# Fitting a helical minibinder to a SnoaL-like protein

How does a small protein hold on to a surface that mixes oily, aromatic and charged side chains? Nonpolar groups need partners of matching shape, while polar groups need compensation for any water they give up. That is the problem posed by this site on a bacterial SnoaL-like domain-containing protein, approached here with a 70-residue helical minibinder.

All structures and outcomes below are computed predictions, plausible but untested by experiment.

Target sequence: MPEQAKAEEARIKALLEGWADAVRRHDLPAILAHHERDMVMFDLPPPLQCRGIEAYEQTWDLLFRYHKPGTAFDFRELAVTAGADVAFAVAIMWCGSDSSSNPIDKDGFLFRLTVGLRKVDGDWRIAHEHHSLPATD

Starting binder: GKRSILELRIYQKRLAARQTERIENGEDKEEVIEEFKRRFEELVNQSDDPEFKRDAYELMREALEEMRRQ

Modelled complex:
């Protein structure tokens, strides 16, 4: 039981790291690959919510405009809790602002990421992403 | 360090949504726009990076055009 939970958490971490790698490469098909079609996303800018994989796909236009391929999009913190068929991740993300000519990207911003996942037919899929910044005035 | 244009654009989009609500609630459109310009310039002027400031002012110009078309 605890050993299987650790194995599933490792699989989810690998899935999320693969997603972050796809974002760094601007590989849209790979970004979408492990998401439920009816997933829900709460993004940093409006609207209040994005329902469905097609709306989620469109949210990446903003990042692609200002983030260059190879620039950092990294987990600075990542903790996964997995049950038998549901899981969640709590993370702090770093989003770099420049090209990757600097091996350690020092310009950018942090944001919070919470991910909800479901296991369907043995495969973990992302059902929810919540990208957030603390409220300021 | 260099400020993030992406972060600034996210800030602008979040602020624009509140501006629309304020105008719909009866605030004067030109006063809301002037407040946006003032707050945006305060953020941009915290940086001494000319490339960041150029990109930020281009973003501000685009945002103002969108606000005035509404």
């Amino acid at each position: 039981m605890p050993e299987q939970a650790k194995a599933e958490e490792a699989r989810i971490k690998a899935l999320l790291e693969g997603w972050a790698d796809a974002v760094r490469r601007h590989d849209l098909p790979a970004i979408l690959a492990h998401h439920e079609r009816d997933m829900v996303m709460f993004d940093l800018p409006p609207p209040l919510q994005c329902r469905g994989i097609e709306a989620y796909e469109q949210t990446w236009d903003l990042l692609f405009r200002y983030h260059k391929p190879g620039t950092a999009f990294d987990f600075r913190e990542l903790a996964v809790t997995a049950g038998a068929d549901v899981a969640f991740a709590v993370a702090i993300m770093w989003c770099g602002s420049d090209s990757s000519s600097n091996p350690i990207d020092k310009d950018g911003f942090l944001f919070r990421l919470t991910v909800g996942l479901r296991k369907v037919d043995g495969d973990w899929r992302i059902a929810h992403e919540h990208h957030s910044l603390p409220a300021t005035d | 360090g260099k400020r993030s244009i992406l972060e600034l654009r996210i800030y602008q989009k979040r602020l624009a949504a509140r501006q629309t609500e304020r105008i719909e609630n009866g605030e004067d459109k030109e006063e809301v726009i002037e407040e946006f310009k003032r707050r945006f310039e305060e953020l941009v002027n915290q940086s001494d990076d000319p490339e960041f400031k150029r990109d930020a002012y281009e973003l501000m110009r685009e945002a103002l055009e969108e606000m005035r078309r509404q």

At the start, the binder's first helix makes most of the contacts. Its early turns meet target Leu62, Leu63, Tyr66 and Phe109, and later turns reach the target loop carrying Leu44, Pro45 and Pro46. Each variant is built from, and compared with, the working design, meaning the best one so far.

## The first helix and its target partners

Does binder leucine 6 to valine, in the first helix, qualify as an improvement?

Result: It doesn't; predicted binding falls sharply. Leu6 nestles among target Leu62, Leu63, Tyr66 and Phe109, but with valine the binder cannot be placed reliably. The shorter, branched side chain probably fails to fill this hydrophobic patch.

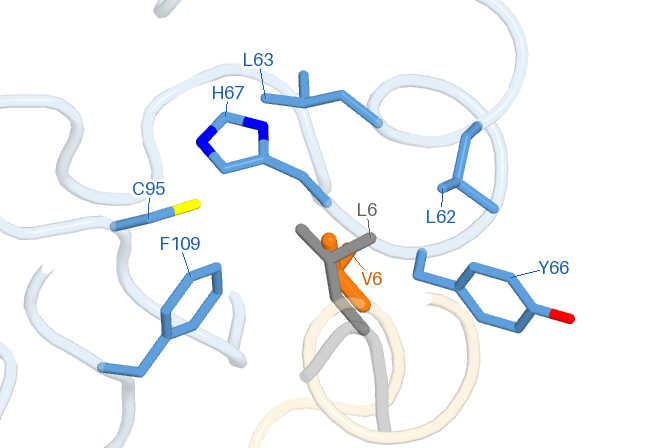
Leucine 6 to valine, overlaid on the working design's pose, with the old side chain gray, the new one orange, and target residues including Leu62, Tyr66 and Phe109 blue. The close-ups each come from a single predicted structure, whose polar contacts are dashed; the discussion ignores those that don't recur across predictions.

One turn along, does binder arginine 9 to methionine help or hurt?

Result: Neither, by prediction. Arg9 rests against target Tyr66, and methionine also reaches Leu62. The binder shifts, so its Leu59 meets target Tyr66 while its Leu6 leaves target Leu62. These changes may cancel, and the mutation is not kept.

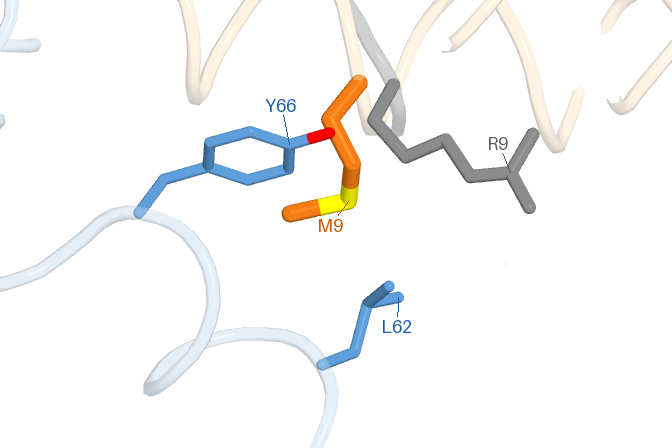
Arginine 9 to methionine beside target Leu62 and Tyr66.

Does binding go down with binder alanine 17 to glutamine, phenylalanine 40 to asparagine and methionine 67 to tyrosine, one in each helix?

Result: No, it is predicted to stay level. Residue 17 touches target Pro46 either way, and positions 40 and 67 make no lasting target contact. Binder Glu51 and Asp55 gain salt bridges to target Arg65, and Asp55 a hydrogen bond to target Tyr66, yet there is no net benefit. The starting design stays.

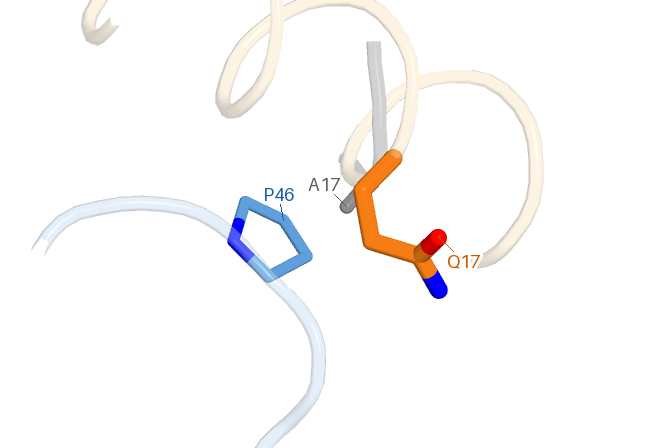
Alanine 17 to glutamine beside target Pro46.

Does binder isoleucine 5 to proline, at the start of the first helix, earn a place?

Result: It does; predicted binding rises, and Pro5 joins the working design. Both residues lie against target Tyr66, but binder Arg9 now hydrogen-bonds to that tyrosine and binder Asp55 pairs with target Arg65. Proline is well tolerated in a helix's first turn, where its rigidity may steady the neighbouring contacts.

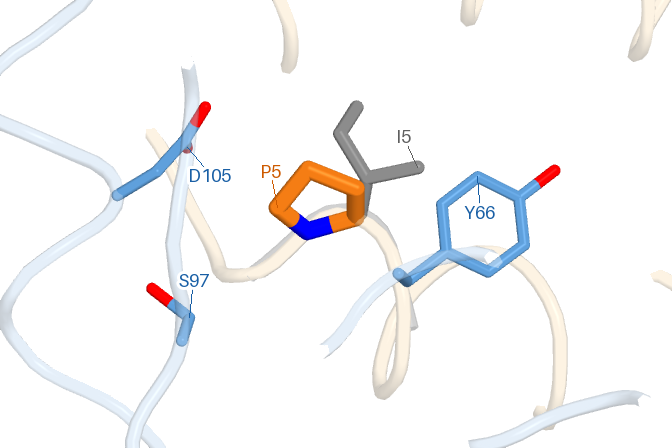
Isoleucine 5 to proline with target Tyr66, Ser97 and Asp105.

## The leading loop and the helix face

Do binder lysine 2 to leucine, isoleucine 10 to serine and arginine 14 to proline help or hurt?

Result: They hurt predicted binding badly, leaving no dependable bound arrangement. Beforehand, Lys2 in the leading loop has no steady partner, Ile10 contacts target Leu44 and Phe109, and Arg14 grazes the target's Pro45 and Leu133 loops. Serine removes nonpolar surface and a mid-helix proline disrupts backbone hydrogen bonding, but the blame cannot be apportioned.

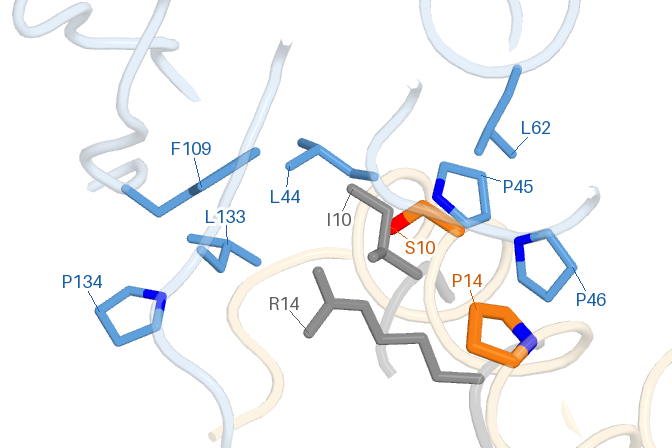
Isoleucine 10 to serine and arginine 14 to proline, overlaid on the working design's pose near target Leu44, Phe109 and Leu133.

Does binder tyrosine 11 to phenylalanine, in the first helix, lower binding?

Result: No, modelled binding holds level, and Tyr11 stays. Either ring leans on target Leu133, suggesting that the hydroxyl adds little here.

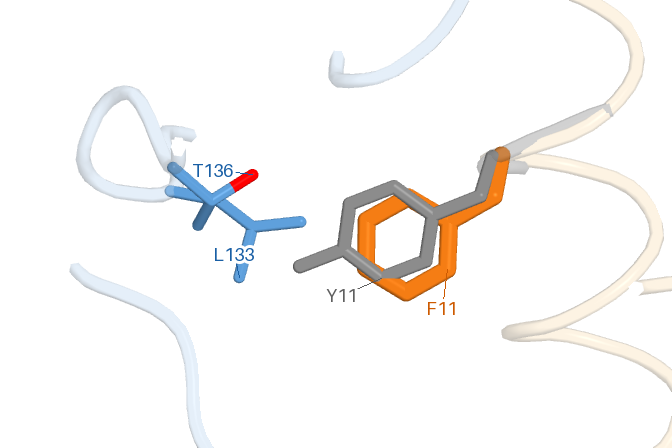
Tyrosine 11 to phenylalanine near target Leu133 and Thr136.

Is there a gain from binder serine 4 to histidine, glutamate 7 to tryptophan and aspartate 48 to tyrosine?

Result: No; predicted binding drops steeply, and the model finds no convincing placement. Ser4, in the leading loop, normally sits against target Gly108, and Glu7 against target Phe109, while Asp48 lies in another loop with no stable target contact. Larger rings at 4 and 7 may crowd the target strand, though neither is tested alone.

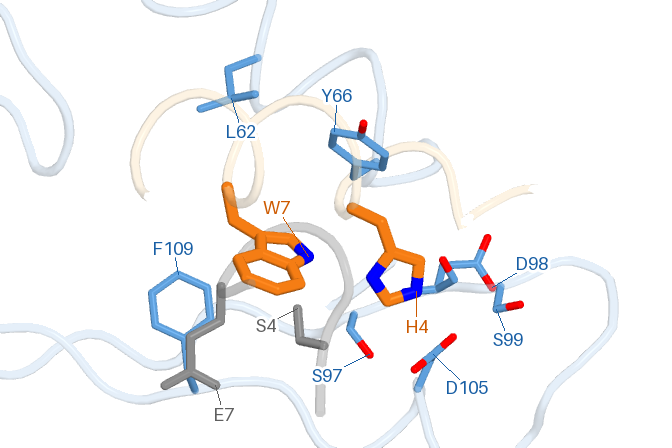
Serine 4 to histidine and glutamate 7 to tryptophan, overlaid on the working design's pose near target Ser97, Asp105 and Phe109.

Do binder glutamate 7 to lysine, arginine 9 to glutamate and lysine 13 to leucine help or hurt?

Result: They hurt severely in the prediction, with no reliable docking. The original helix residues contact target Phe109, Tyr66, Leu62 and Pro45. Reversing two charges and removing a third changes this face considerably, and Glu9 may be unable to replace arginine's packing and hydrogen bond with target Tyr66.

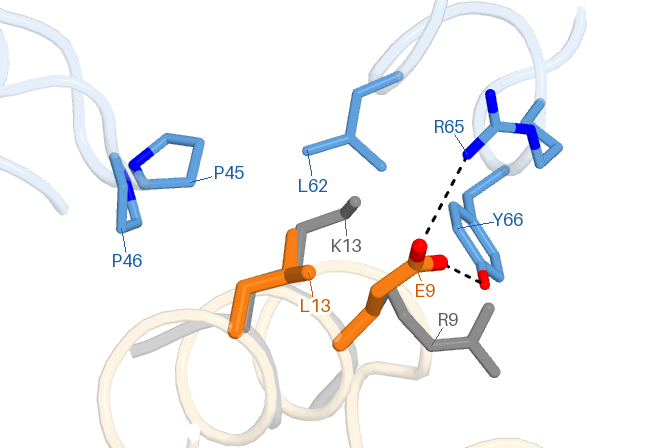
Arginine 9 to glutamate and lysine 13 to leucine with target Pro45, Leu62, Arg65 and Tyr66.

## The proline loop and the third helix

Does binding fall after binder lysine 13 to arginine, arginine 14 to valine and phenylalanine 52 to tryptophan?

Result: Yes, predicted binding falls. Arg13 keeps lysine's contact with target Pro45 but loses Leu62, and Val14 only skims the Pro45 loop. In the third helix, residue 52 still meets target Tyr66, though binder Pro5 no longer does. Thinner packing along the target helix may be the cost.

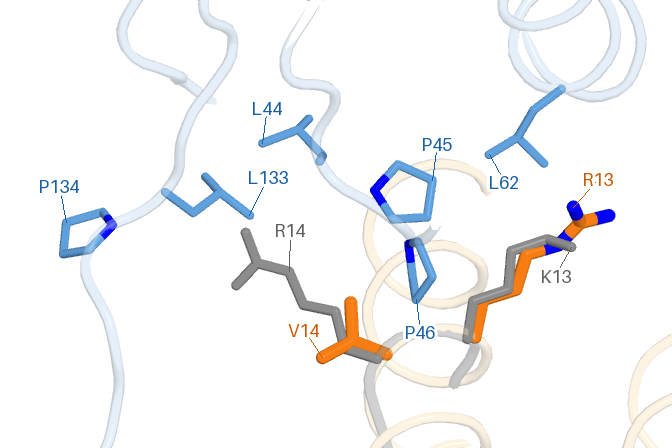
Arginine 14 to valine and lysine 13 to arginine near target Leu44, Pro45, Pro46 and Leu62.

Do binder arginine 14 to glycine and phenylalanine 52 to tyrosine make the cut?

Result: They don't; computed binding declines. Gly14 merely brushes target Pro46, and Tyr52 loses phenylalanine's contact with target Tyr66. The binder moves, separating its Leu6, Ile10 and Asp55 from target Leu63, Phe109 and Arg65, respectively. Glycine may loosen the helix, or the added hydroxyl may fit poorly.

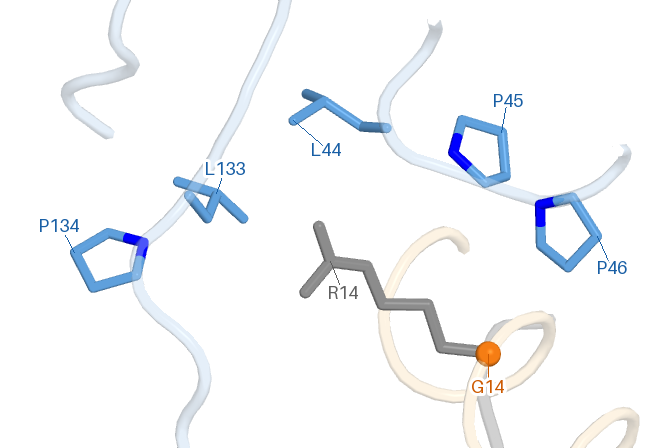
Arginine 14 to glycine near target Pro45, Pro46, Leu133 and Pro134.

## The hydrophobic patch and its rim

Do binder leucine 6 to tyrosine and arginine 14 to isoleucine help or hurt?

Result: They hurt predicted binding. Tyr6 reaches target Cys95 but gives up Tyr66, and binder Ile10 loses target Phe109. Ile14, like arginine, hardly engages the target. A larger, polar-tipped ring may suit the patch less well than leucine, although the two mutations are not separated.

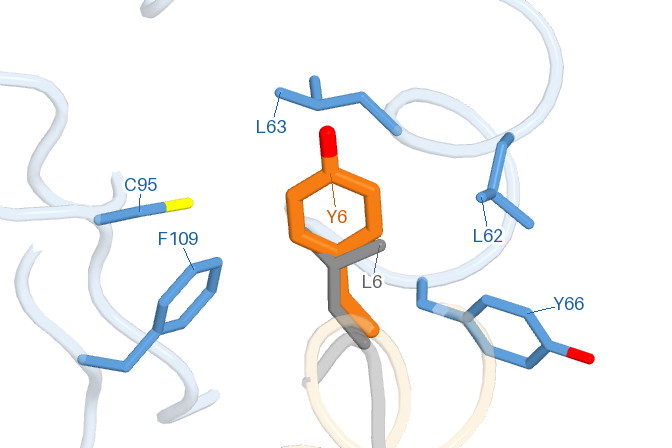
Leucine 6 to tyrosine among target Leu62, Leu63, Tyr66, Cys95 and Phe109.

Does pairing binder lysine 2 to leucine with tyrosine 11 to phenylalanine weaken binding?

Result: Yes, greatly, according to the model. Residue 11 leaves target Leu133 and just grazes Thr136. Binder Arg9 loses its hydrogen bond to target Tyr66, and binder Asp55 its salt bridge to target Arg65. Since Phe11 alone is neutral, Leu2 or the combination seems responsible. Neither residue at position 2 has a steady target partner, so the mechanism is unclear.

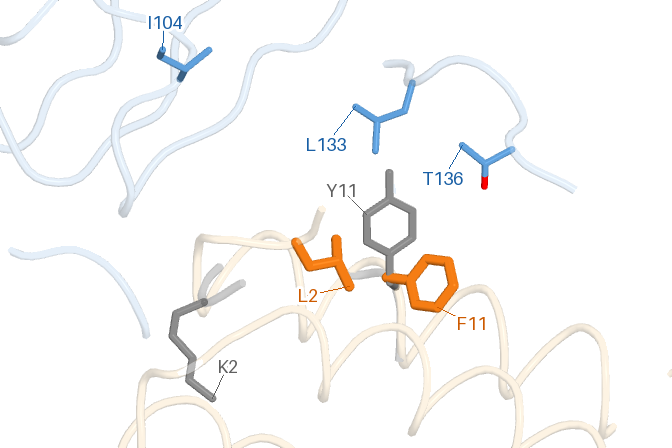
Tyrosine 11 to phenylalanine and lysine 2 to leucine with target Ile104, Leu133 and Thr136.

Is binder isoleucine 10 to leucine worth adopting?

Result: It isn't; expected binding goes down. Leucine keeps target Leu44 and Phe109 and adds Pro45 and Leu62, while binder Asp55 loses target Arg65. Different branching may alter how the binder seats, so touching more residues need not mean fitting better.

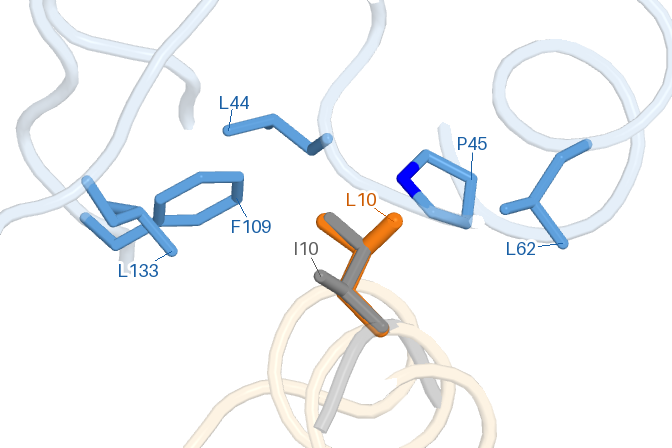
Isoleucine 10 to leucine among target Leu44, Pro45, Leu62 and Phe109.

Do binder glutamate 7 to leucine and arginine 9 to methionine help or hurt?

Result: They help predicted binding, and both enter the working design. Leu7 takes over glutamate's contact with target Phe109. Met9 covers target Leu62 and Tyr66 without arginine's hydrogen bond, and binder Ile10 loses target Phe109. Uncharged side chains plausibly cost less to bury against these partners. Met9 alone is neutral in the starting design, which points toward Leu7, but that comparison lacks Pro5.

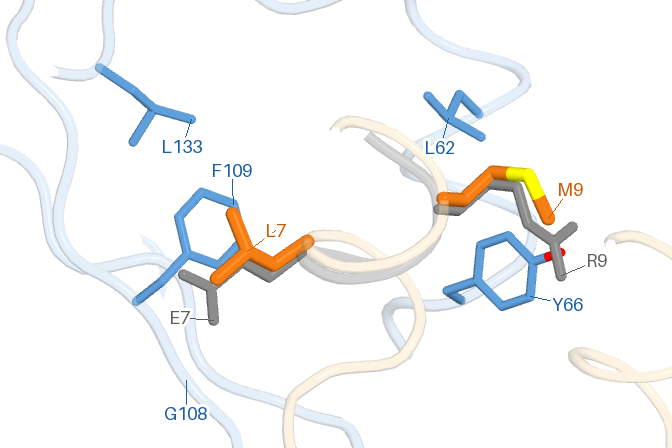
Arginine 9 to methionine and glutamate 7 to leucine beside target Leu62, Tyr66 and Phe109.

## Around target Asp105 and Phe109

Does binding drop with binder serine 4 to asparagine, glutamine 12 to alanine and alanine 17 to glutamine?

Result: No, it is predicted to rise instead, and all three are carried forward. Where Ser4 only skims the surface, Asn4 settles against target Gly108 and Phe109 and forms a backbone-to-backbone hydrogen bond with target Asp105. Residue 12 still has no steady partner, residue 17 stays on target Pro46, and binder Pro5 leaves target Tyr66. A better-seated loop is a plausible cause, but Asn4 is not tested alone.

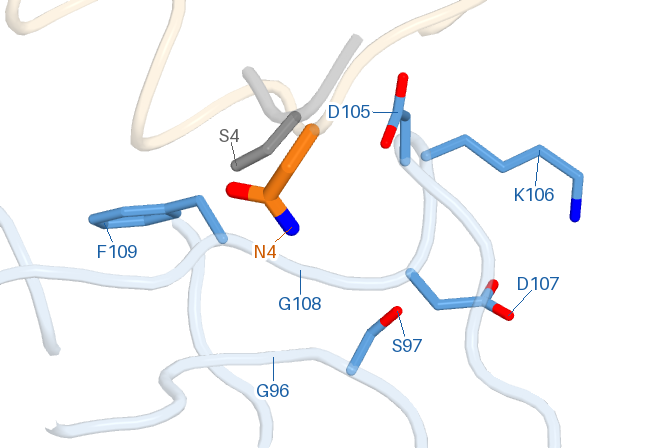
Serine 4 to asparagine with target Asp105, Gly108 and Phe109.

Do binder lysine 2 to arginine, isoleucine 10 to phenylalanine and lysine 13 to arginine help or hurt?

Result: They hurt, with a large predicted loss. Lys2 by now has a backbone hydrogen bond to target Lys106, which Arg2 lacks. Phe10 extends beyond target Leu44 and Pro45 to Leu62 and Phe109, and Arg13 keeps lysine's partners. Binder Asn4 gains a hydrogen bond to the backbone of target Asp107, and binder Pro5 regains target Tyr66. The lost bond or the ring's bulk may matter, but the contacts don't explain so large a fall.

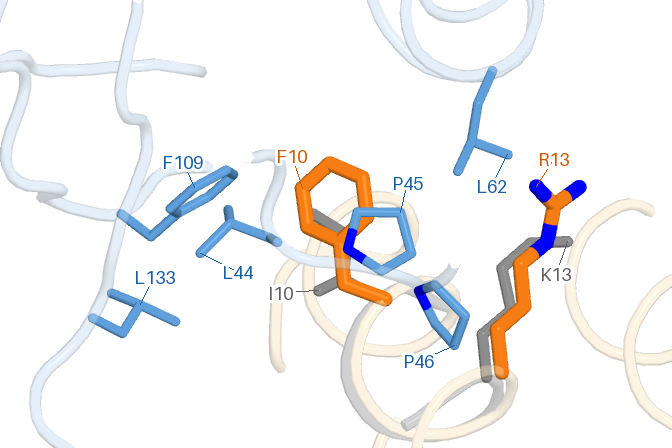
Isoleucine 10 to phenylalanine and lysine 13 to arginine near target Leu44, Pro45, Leu62 and Phe109.

Do binder asparagine 4 to tyrosine, leucine 6 to tryptophan and isoleucine 10 to leucine count as an improvement?

Result: They don't; predicted binding is far weaker. Tyr4 keeps the backbone bond and spreads onto target Gly96, Lys106 and Asp107. Trp6 adds target Cys95, and Leu10 adds target Leu62 and Phe109. Binder Pro5 regains target Tyr66, while binder Tyr11 loses target Leu133. Leu10 is unfavorable alone in an earlier design, and the large rings may strain the fit further.

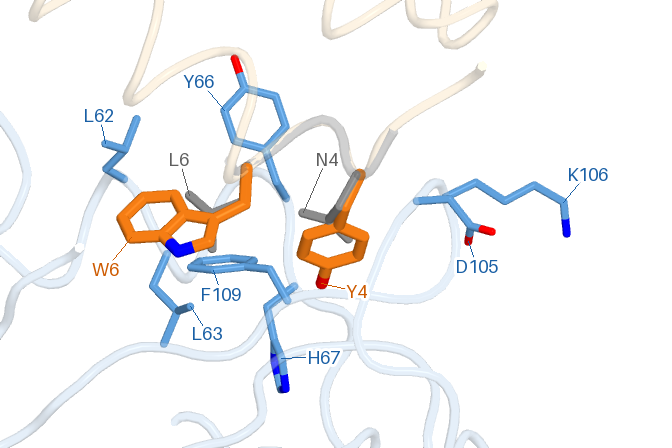
Asparagine 4 to tyrosine and leucine 6 to tryptophan with target Leu62, Tyr66, Asp105 and Phe109.

## The whole interface

The best design carries isoleucine 5 to proline, glutamate 7 to leucine, arginine 9 to methionine, serine 4 to asparagine, glutamine 12 to alanine and alanine 17 to glutamine. It is predicted to bind far better than the start, with a confidently modelled interface.

Final binder: GKRNPLLLMIYAKRLAQRQTERIENGEDKEEVIEEFKRRFEELVNQSDDPEFKRDAYELMREALEEMRRQ

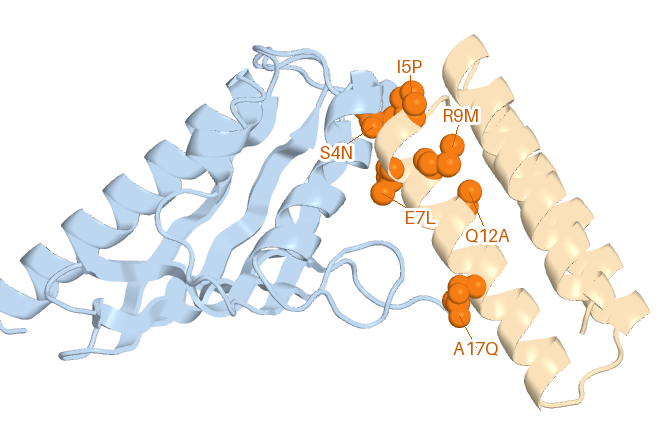
The final complex, with the target pale blue, the binder pale orange and side chains that differ from the start as orange spheres.

The predictions favor a first helix with medium-sized nonpolar side chains. Binder Leu6 sits among target Leu62, Leu63, Tyr66 and Phe109, supported by Leu7 on target Phe109, Met9 on target Leu62 and Tyr66, and Ile10 on target Leu44 and Pro45. Proline suits the helix start at position 5. Farther along, an aromatic ring at 11 meets target Leu133, and binder Lys13 and Gln17 cover the target's proline loop.

Polar contacts frame this core. Binder Lys2 and Asn4 make backbone hydrogen bonds to target Lys106 and Asp105. The acidic binder residues Glu51 and Asp55 pair with target Arg65, and Asp55 also hydrogen-bonds to target Tyr66.

The predictions argue most directly against valine at binder position 6 and leucine at 10. With less certainty, because the mutations come in groups, they disfavor large rings at 4, 6, 7 and 10 and replacing Lys2, Lys13, Arg14 or Phe52. At this site, matching the shape appears to matter more than adding contacts.